The target is acylphosphatase from the Terrabacteria group.

Target sequence: MEAVHLLVSGTVQGVGYRAACRRAAESAGATGWVRNLDDGRVEAVVAGSREAVEAMVVWCHEGPRAAVVDRVEAAPLDAPPPGLADRFEVR

Starting minibinder sequence: MSEELRRLIAEAEEALAANNFRLMVRAHKRLRRYVGRTRRLGLISPEDYRLAQRYLRLMRRRMRRIVREAWESGETFEATVN

This is the structural model for those sequences.
């Protein structure tokens, strides 16, 4: 079980990013969560197999059609955070 | 094959040959948007669709490998896309 913390910058709020992220995570078999930050970035934690986490890091650089992603910062976590739900959450 | 698709494939090939993550993200996004648009409009042949899908898969696999290799070397992966 791998985990990554992600910060996504650009035109990424108000463009369906969080809903698309959940769908991508469900397709990849990953859990975790995604939320909007007050500074306009999107923050996520993604947990799953190495393959699922890698796929989600790549997906986050693309985002949904309406998004313009400028930067993704992906930092591996030593362990999945406690308290993650069974299903990927939009927070 | 359309001139636009030829240029997009050339971009994908350049990004793959250079093993460059930023170039691949750009090439992948542009090619995917082309496929989406031309499918909606009925303007892409089945052969061109299959070719474009092959390059989309190749770039996605390569991008995942680049992320994996950066993490195996102990790096936080950061990329500026635009």
């Amino acid at each position: 079980m791998e985990a990554v913390h992600l910060l996504v910058s650009g035109t990424v709020q108000g463009v369906g990013y969080r809903a698309a992220c959940r769908r991508a995570a469900e397709s990849a078999g990953a859990t975790g969560w995604v939320r909007n930050l007050d500074d306009g970035r999107v923050e996520a934690v993604v947990a799953g197999s190495r393959e699922a986490v890698e796929a989600m890091v790549v997906w986050c650089h693309e985002g949904p059609r309406a998004a313009v992603v400028d930067r993704v910062e992906a930092a591996p976590l030593d362990a999945p955070p406690p308290g993650l739900a069974d299903r990927f959450e939009v927070r | 094959m359309s001139e636009e698709l030829r240029r997009l494939i050339a971009e994908a090939e350049e990004a793959l040959a250079a093993n460059n993550f930023r170039l691949m993200v750009r090439a992948h996004k542009r090619l995917r948007r082309y496929v989406g648009r031309t499918r909606r409009l009925g303007l892409i042949s089945p052969e061109d669709y299959r070719l474009a899908q092959r390059y989309l898969r190749l770039m996605r696999r390569r991008m995942r490998r680049i992320v994996r290799e950066a993490w195996e070397s102990g790096e936080t992966f950061e990329a500026t896309v635009n």

All structures and effects on binding here are computed, not measured, and reflect how a predictive model judges the interface.

What happens when the binder's Val25 changes to Thr and its Glu78 to Trp?

Predicted affinity decreases. Thr25, in the second helix, touches the target's His61 as valine does. Trp78, on the binder's strand, lies against target Arg71 and Glu73, giving up both a salt bridge to the former and a like-charge pairing with the latter. Neither mutation is isolated. The starting design remains the parent, the best design so far, from which each candidate is made.

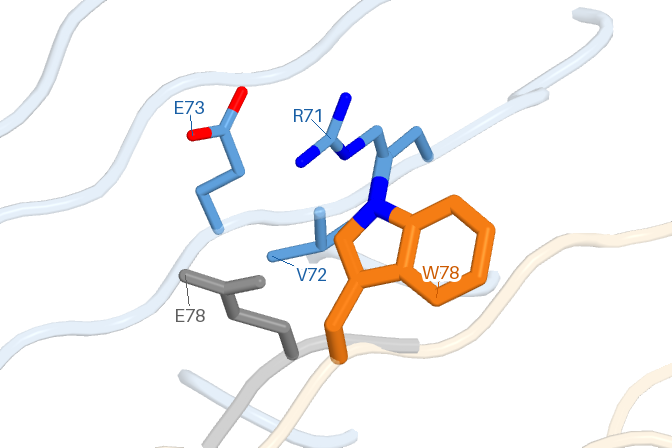
Glu78 to Trp beside target Arg71, Val72 and Glu73, with the old side chain gray, the new one orange and target residues blue. Here and below, any dashes link polar atoms that lie close in one sampled model; the text counts only contacts that most of the models share.

How does Ala79 to Tyr, on the binder's strand, fare?

Predicted binding is essentially unchanged, and the parent stays. Either residue makes a backbone hydrogen bond with target Val72. That bond needs no particular side chain, and the ring adds no steady contact, which may explain the neutral result.

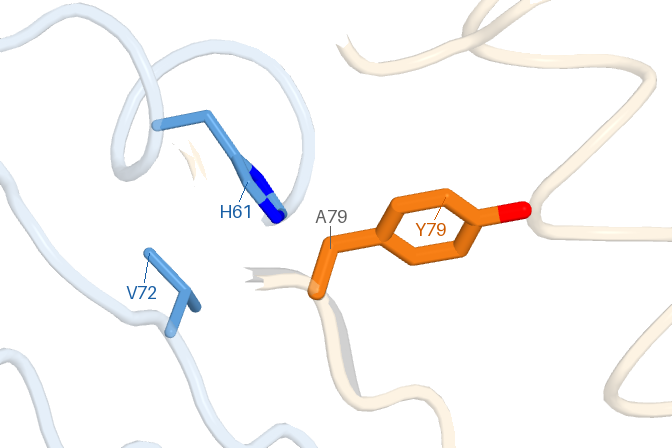
Ala79 to Tyr, with target His61 and Val72.

What about combining Phe21 to Leu, Arg64 to Ala and Glu75 to Asp in the binder?

This candidate is a far poorer predicted binder. In the parent, Phe21 rests on target His61, Arg64 lies along target Glu54 and Ala55, and Glu75 grazes target Pro76. Shorter side chains may remove useful packing, but the candidate cannot be placed reliably on the target, so its contacts are unknown.

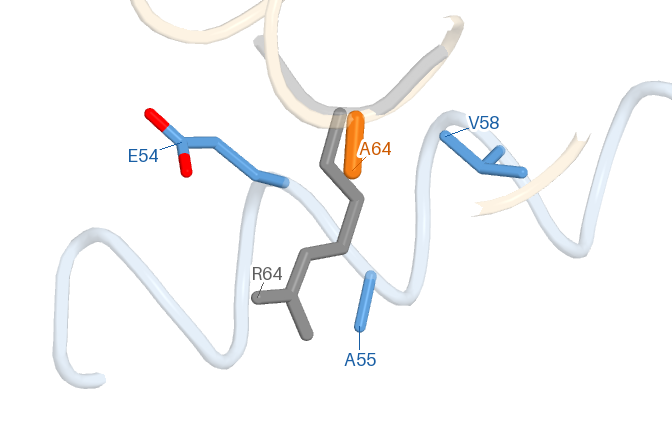
Arg64 to Ala, with target Glu54, Ala55 and Val58.

What does the binder mutation Glu78 to Thr do alone?

It is predicted to boost binding greatly, and this candidate becomes the parent. Glutamate forms a salt bridge with target Arg71 but sits near the negative Glu73, whereas neutral threonine nestles against both. Relief of repulsion probably helps. Since the tryptophan candidate also removes the charge, threonine's compact, branched shape, well suited to strands, may matter too.

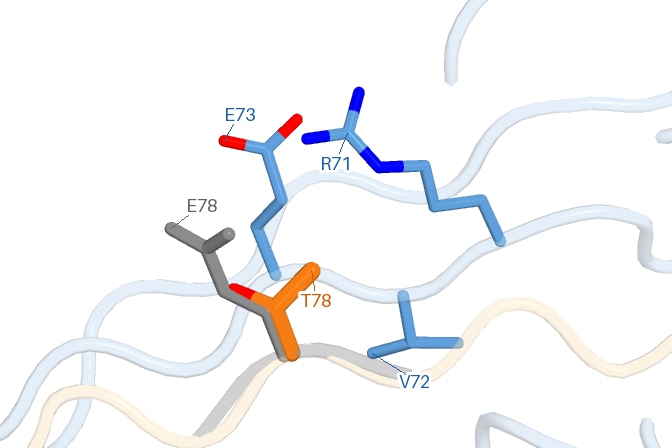
Glu78 to Thr, with target Arg71, Val72 and Glu73.

How does the binder respond to Arg64 to Lys with Phe77 to Leu?

Predicted affinity decreases sharply. Lys64, in the third helix, retains contact with target Glu54 and Ala55 and adds a salt bridge to Glu51. Leu77 keeps the strand's backbone bond to target Ala74 but no longer reaches His61. Losing that aromatic contact may outweigh the added bridge, though the mutations are not separated.

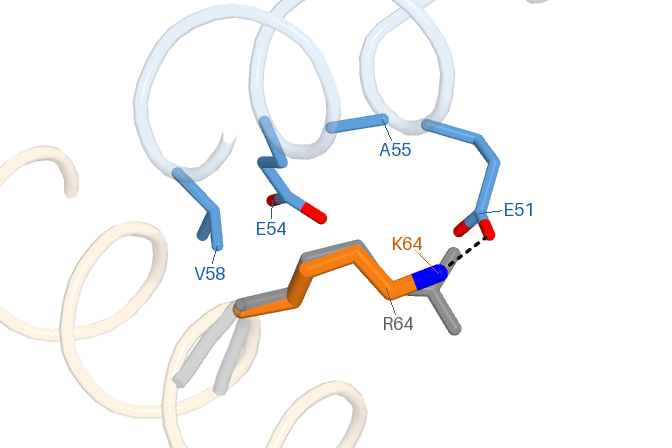
Arg64 to Lys, with target Glu51, Glu54, Ala55 and Val58.

What follows from Trp71 to Glu in the binder's third helix?

The mutation is predicted to destabilize the complex severely. Tryptophan covers a hydrophobic patch formed by target Val4, Val53, Val57 and Pro76. Glutamate abandons it and brings a negative charge close to target Glu2 and Glu54. Lost nonpolar packing and new repulsion probably both contribute.

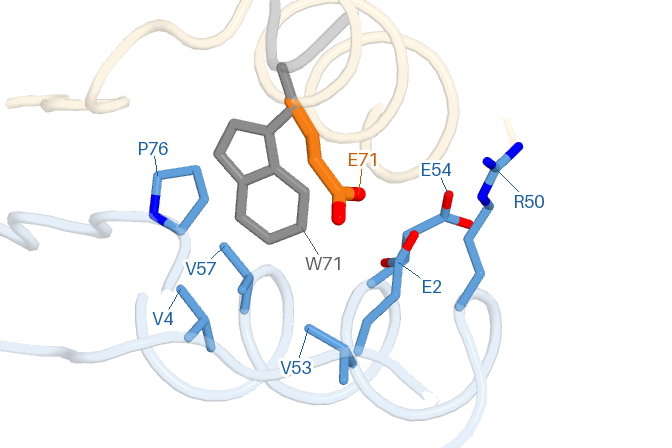
Trp71 to Glu, with target Glu2, Val4, Val53, Glu54, Val57 and Pro76.

Where do His28 to Lys, Glu75 to His and Val81 to Ala leave the binder?

It is a much poorer predicted binder. Lys28 turns a hydrogen bond with target Glu62 into a salt bridge, and position 75 still only brushes target Pro76. Ala81 keeps its backbone bond to target Asp70 but loses valine's contacts with His61 and Val69, while binder Asn82 lets go of Asp70. A loosened binder tail is one plausible cause.

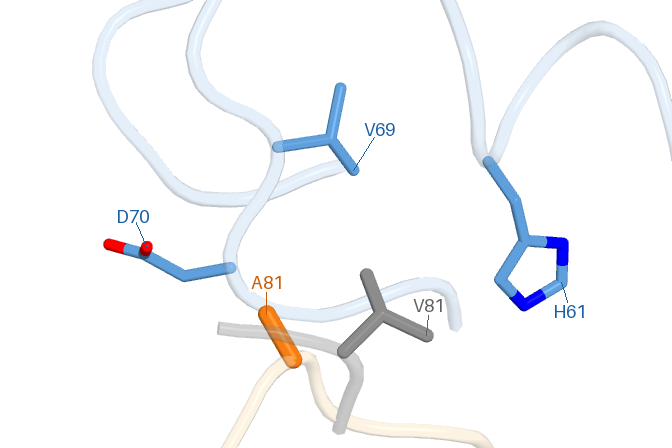
Val81 to Ala, with target His61, Val69 and Asp70.

What if the binder's strand takes Thr78 to Glu and Thr80 to Val?

The pair is predicted to diminish binding. Glu78 restores the salt bridge with target Arg71, along with the like charge beside Glu73. Val80 loses threonine's faint touch on target Asp70 and Arg71. The earlier single mutation at 78 suggests that the returning glutamate is responsible.

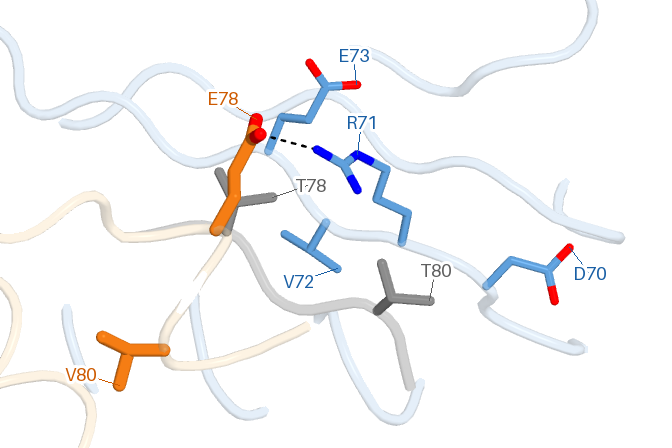
Thr78 to Glu and Thr80 to Val, with target Asp70 through Glu73.

How do His28 to Asn, Phe77 to Leu and Asn82 to Tyr affect the binder?

Predicted affinity decreases steeply. Asn28 scarcely reaches target Glu62, histidine's hydrogen-bond partner. Leu77 again loses the contact with target His61, and Tyr82 gives up the tail's hydrogen bond to target Asp70. Each mutation removes an interaction, so the blame cannot be assigned to one.

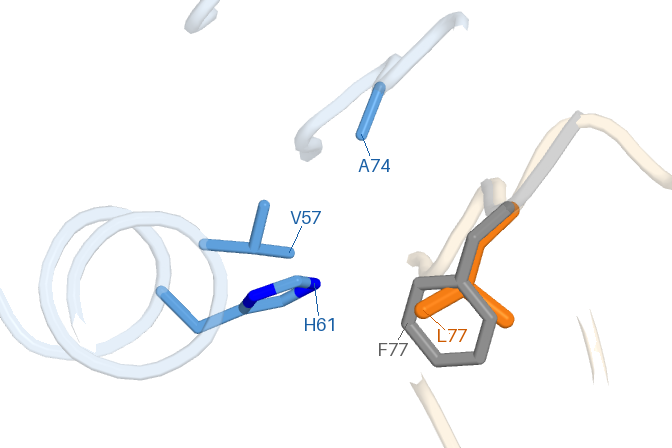
Phe77 to Leu, with target Val57, His61 and Ala74.

What comes of pairing Phe21 to Ile with Phe77 to Tyr in the binder?

Together they are predicted to diminish binding greatly. Ile21 still meets target His61, while Tyr77 adds a hydrogen bond to it and packing against Val57 and Ala74. However, binder His28 and Lys29 lose their hold on target Glu62, and Lys29 its bond to the Ala67 backbone. Gains on the strand may come at the second helix's expense.

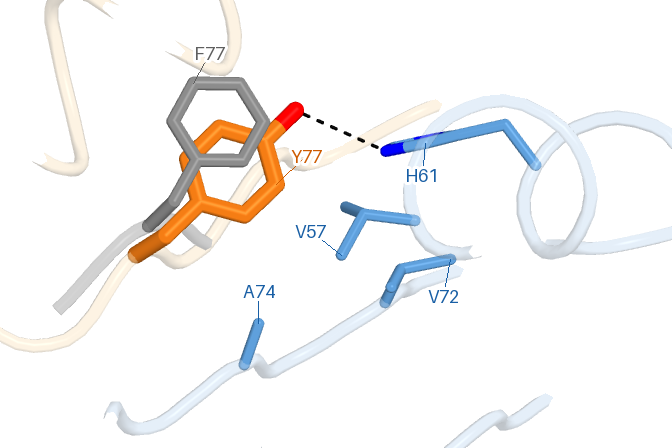
Phe77 to Tyr, with target Val57, His61, Val72 and Ala74.

And a binder carrying Arg40 to Gln and Phe77 to Ala?

It is a poorer predicted binder. Gln40 removes a positive charge near target Arg65, which should be helpful in principle. But Ala77 only skims target His61, and its backbone bond to Ala74 disappears. Neighboring binder residues Thr76 and Thr78 also lose contacts, suggesting a less securely seated strand.

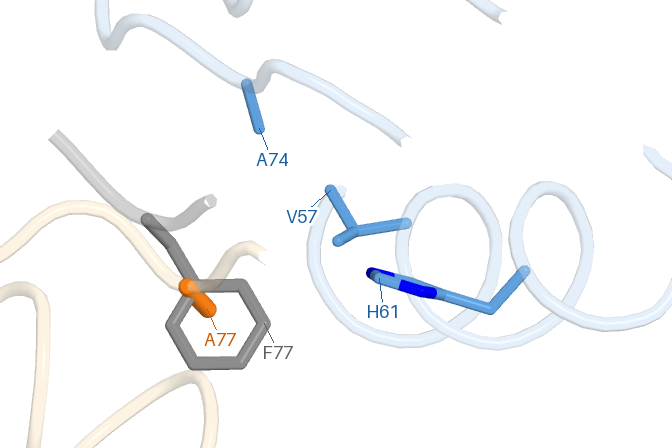
Phe77 to Ala, with target Val57, His61 and Ala74.

What is the effect of the binder mutations Lys29 to Met and Ala79 to Glu?

They are predicted to destabilize the complex. Met29 stays against target Glu62 but lacks lysine's amino group and loses the hydrogen bond to the Ala67 backbone. Glu79 keeps its backbone bond to target Val72 and gains contact with His61. Either the missing bond or the added charge could be at fault.

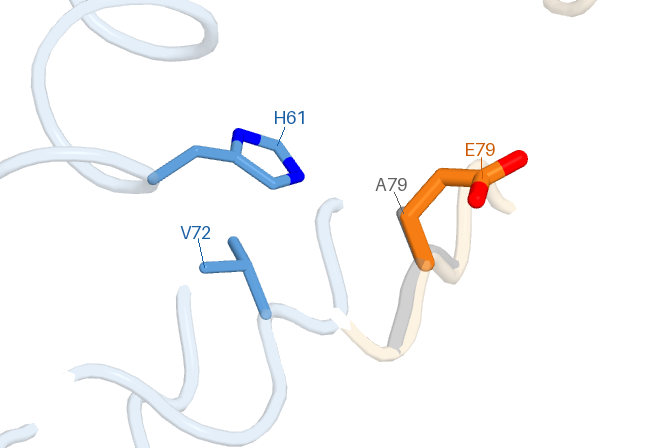
Ala79 to Glu, with target His61 and Val72.

How does a binder with Arg68 to Trp and Ala79 to Leu compare with the parent?

Its predicted affinity decreases greatly. Trp68 lies against target Arg50 and Glu54 as arginine does, without the like charge near Arg50. Leu79 now contacts target His61, while binder Phe77 leaves that residue and binder Trp71 leaves target Val57. The added bulk may displace these aromatic side chains.

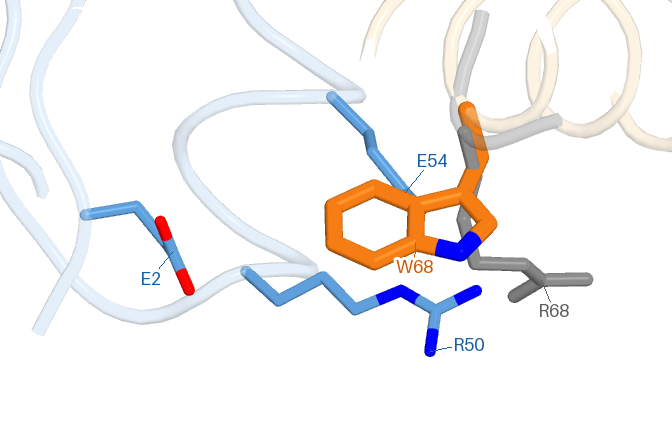
Arg68 to Trp, with target Glu2, Arg50 and Glu54.

What do Glu75 to Ile, Thr80 to Arg and Asn82 to Ser do near the binder's C-terminus?

The combination is predicted to diminish binding. Ile75 has no lasting target contact, Arg80 puts a positive charge beside target Arg71, and Ser82 loses asparagine's hydrogen bond to target Asp70. Repulsion and a looser tail are both plausible explanations.

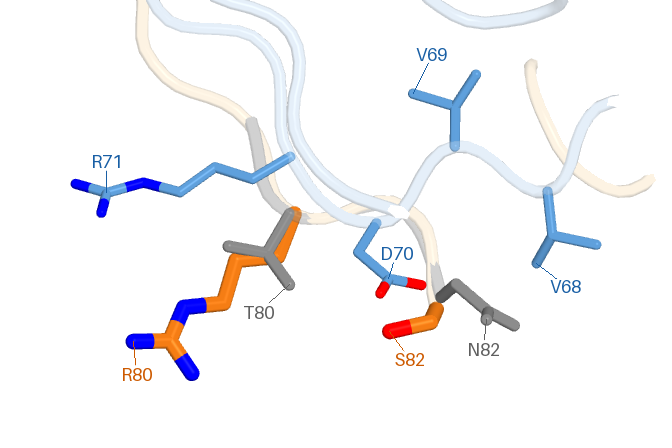
Asn82 to Ser and Thr80 to Arg, with target Val68 through Arg71.

What about Arg68 to Tyr alone, in the binder's third helix?

The result is a far poorer predicted binder. Tyrosine keeps the contacts with target Arg50 and Glu54 and even hydrogen-bonds to Arg50, while binder Arg32 loses its packing against target Glu62. These changes do not readily explain so large a drop. A flexible, positive side chain may suit the nearby Glu54 better than a ring does.

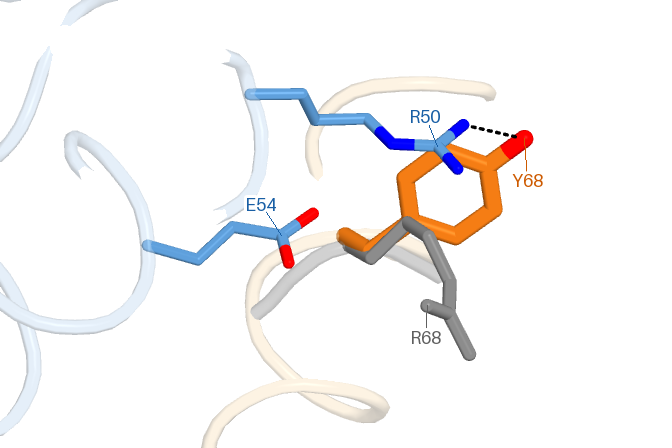
Arg68 to Tyr, with target Arg50 and Glu54.

What happens with Trp71 to Phe and Glu72 to Arg in that same helix?

Predicted affinity increases, and both mutations pass into the new parent. Phe71 retains the contacts with target Val4, Val57 and Pro76 and trades Val53 for Ala74. Position 72 has no steady target contact before or after, and binder Thr76 gains one with target Glu73. The smaller ring may fit the patch better, although the charge reversal could contribute.

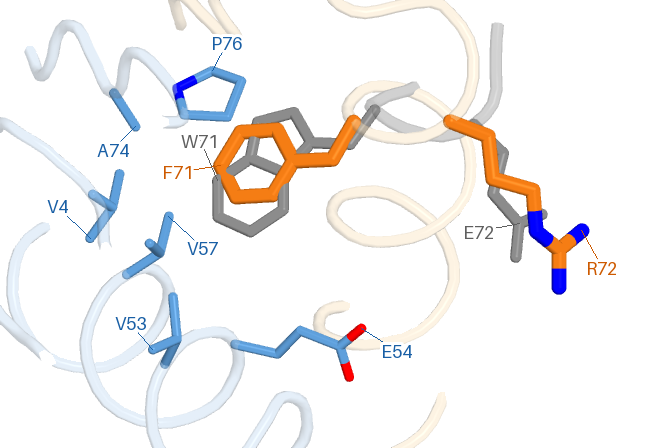
Trp71 to Phe and Glu72 to Arg, with target Val4, Val53, Val57, Ala74 and Pro76.

How does the binder fare with Arg32 to Asp, Arg33 to Ile and Val81 to Ile?

It is a better predicted binder and becomes the parent. Asp32 replaces a salt bridge to target Glu62 with a like-charge pairing, which hardly explains the gain. Ile33 stays against target Arg65 but loses a bond to its backbone, and Ile81 keeps target His61 and Asp70 while leaving Val69. Binder Lys29 gains contacts with target Pro64 and Arg65, and binder Arg40 is no longer near Arg65. Less positive charge around that target loop may help, but no mutation is isolated.

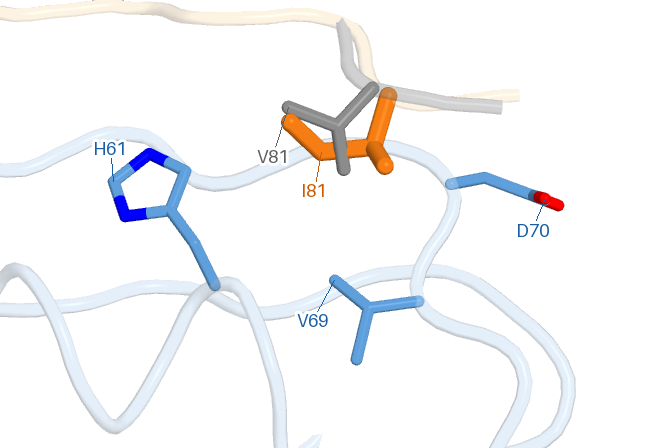
Val81 to Ile, with target His61, Val69 and Asp70.

What if the binder takes Ala79 to Ser and Ile81 to Pro?

This is predicted to destabilize the complex, so the parent stands. Ser79 adds a hydrogen bond to target His61, but Pro81 loses both its contact with His61 and the backbone bond to Asp70. Binder Asn82 also loses its bond to the target's Val69 backbone. Proline has no backbone amide hydrogen to donate, which probably frays the pairing.

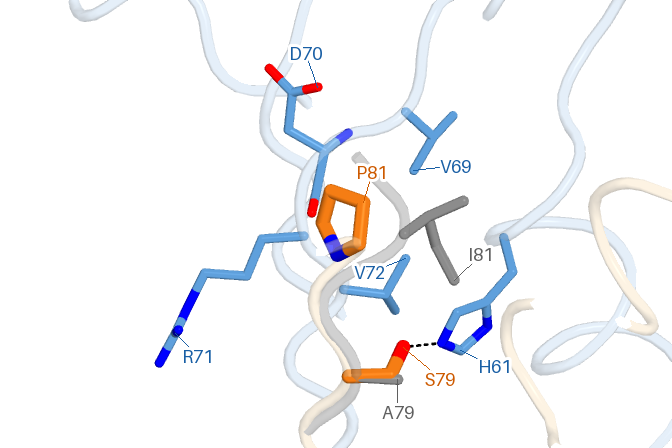
Ala79 to Ser and Ile81 to Pro, with target His61 and Val69 through Val72.

Which design comes out best overall?

It carries Arg32 to Asp, Arg33 to Ile, Trp71 to Phe, Glu72 to Arg, Glu78 to Thr and Val81 to Ile. It is a far better predicted binder than the start, with a confidently modelled interface.

Final sequence: MSEELRRLIAEAEEALAANNFRLMVRAHKRLDIYVGRTRRLGLISPEDYRLAQRYLRLMRRRMRRIVREAFRSGETFTATIN

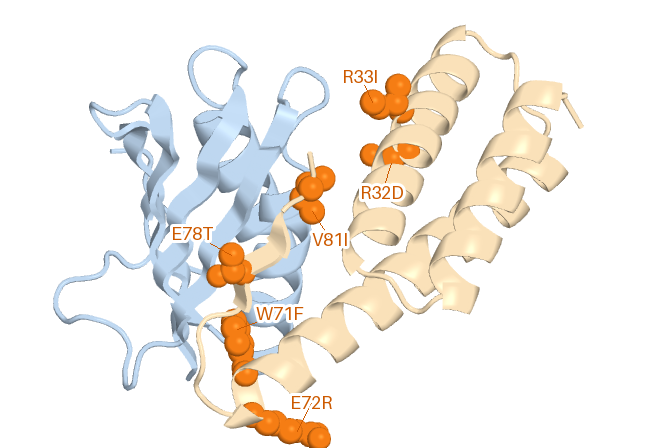
The final complex, with the target pale blue, the binder pale orange and side chains that differ from the start as orange spheres.

What does this target want from a binder?

The predictions favor a binder whose positions 77, 79 and 81 pair through the backbone with target Ala74, Val72 and Asp70. They favor nonpolar packing around target His61, supplied by Phe21, Val25, Phe77 and Val or Ile at 81. Alanine suffices at 79, and small, neutral threonine at 78 gives the clearest single gain.

On the binder's helices, they favor an aromatic ring at 71 over target Val4, Val57 and Pro76, and arginines at 64 and 68 beside target Glu54, with which Arg68 forms a salt bridge in the final design. Hydrogen-bonding His28 and Lys29 suit target Glu62 and the loop after it.

They argue against glutamate at 71 or 78 and aromatic rings at 68. Less certainly, since these mutations come in combinations, they disfavor replacing Phe77 or Asn82 and putting alanine or proline at 81. An added salt bridge or hydrogen bond is no guarantee of higher predicted affinity, especially when existing packing is lost.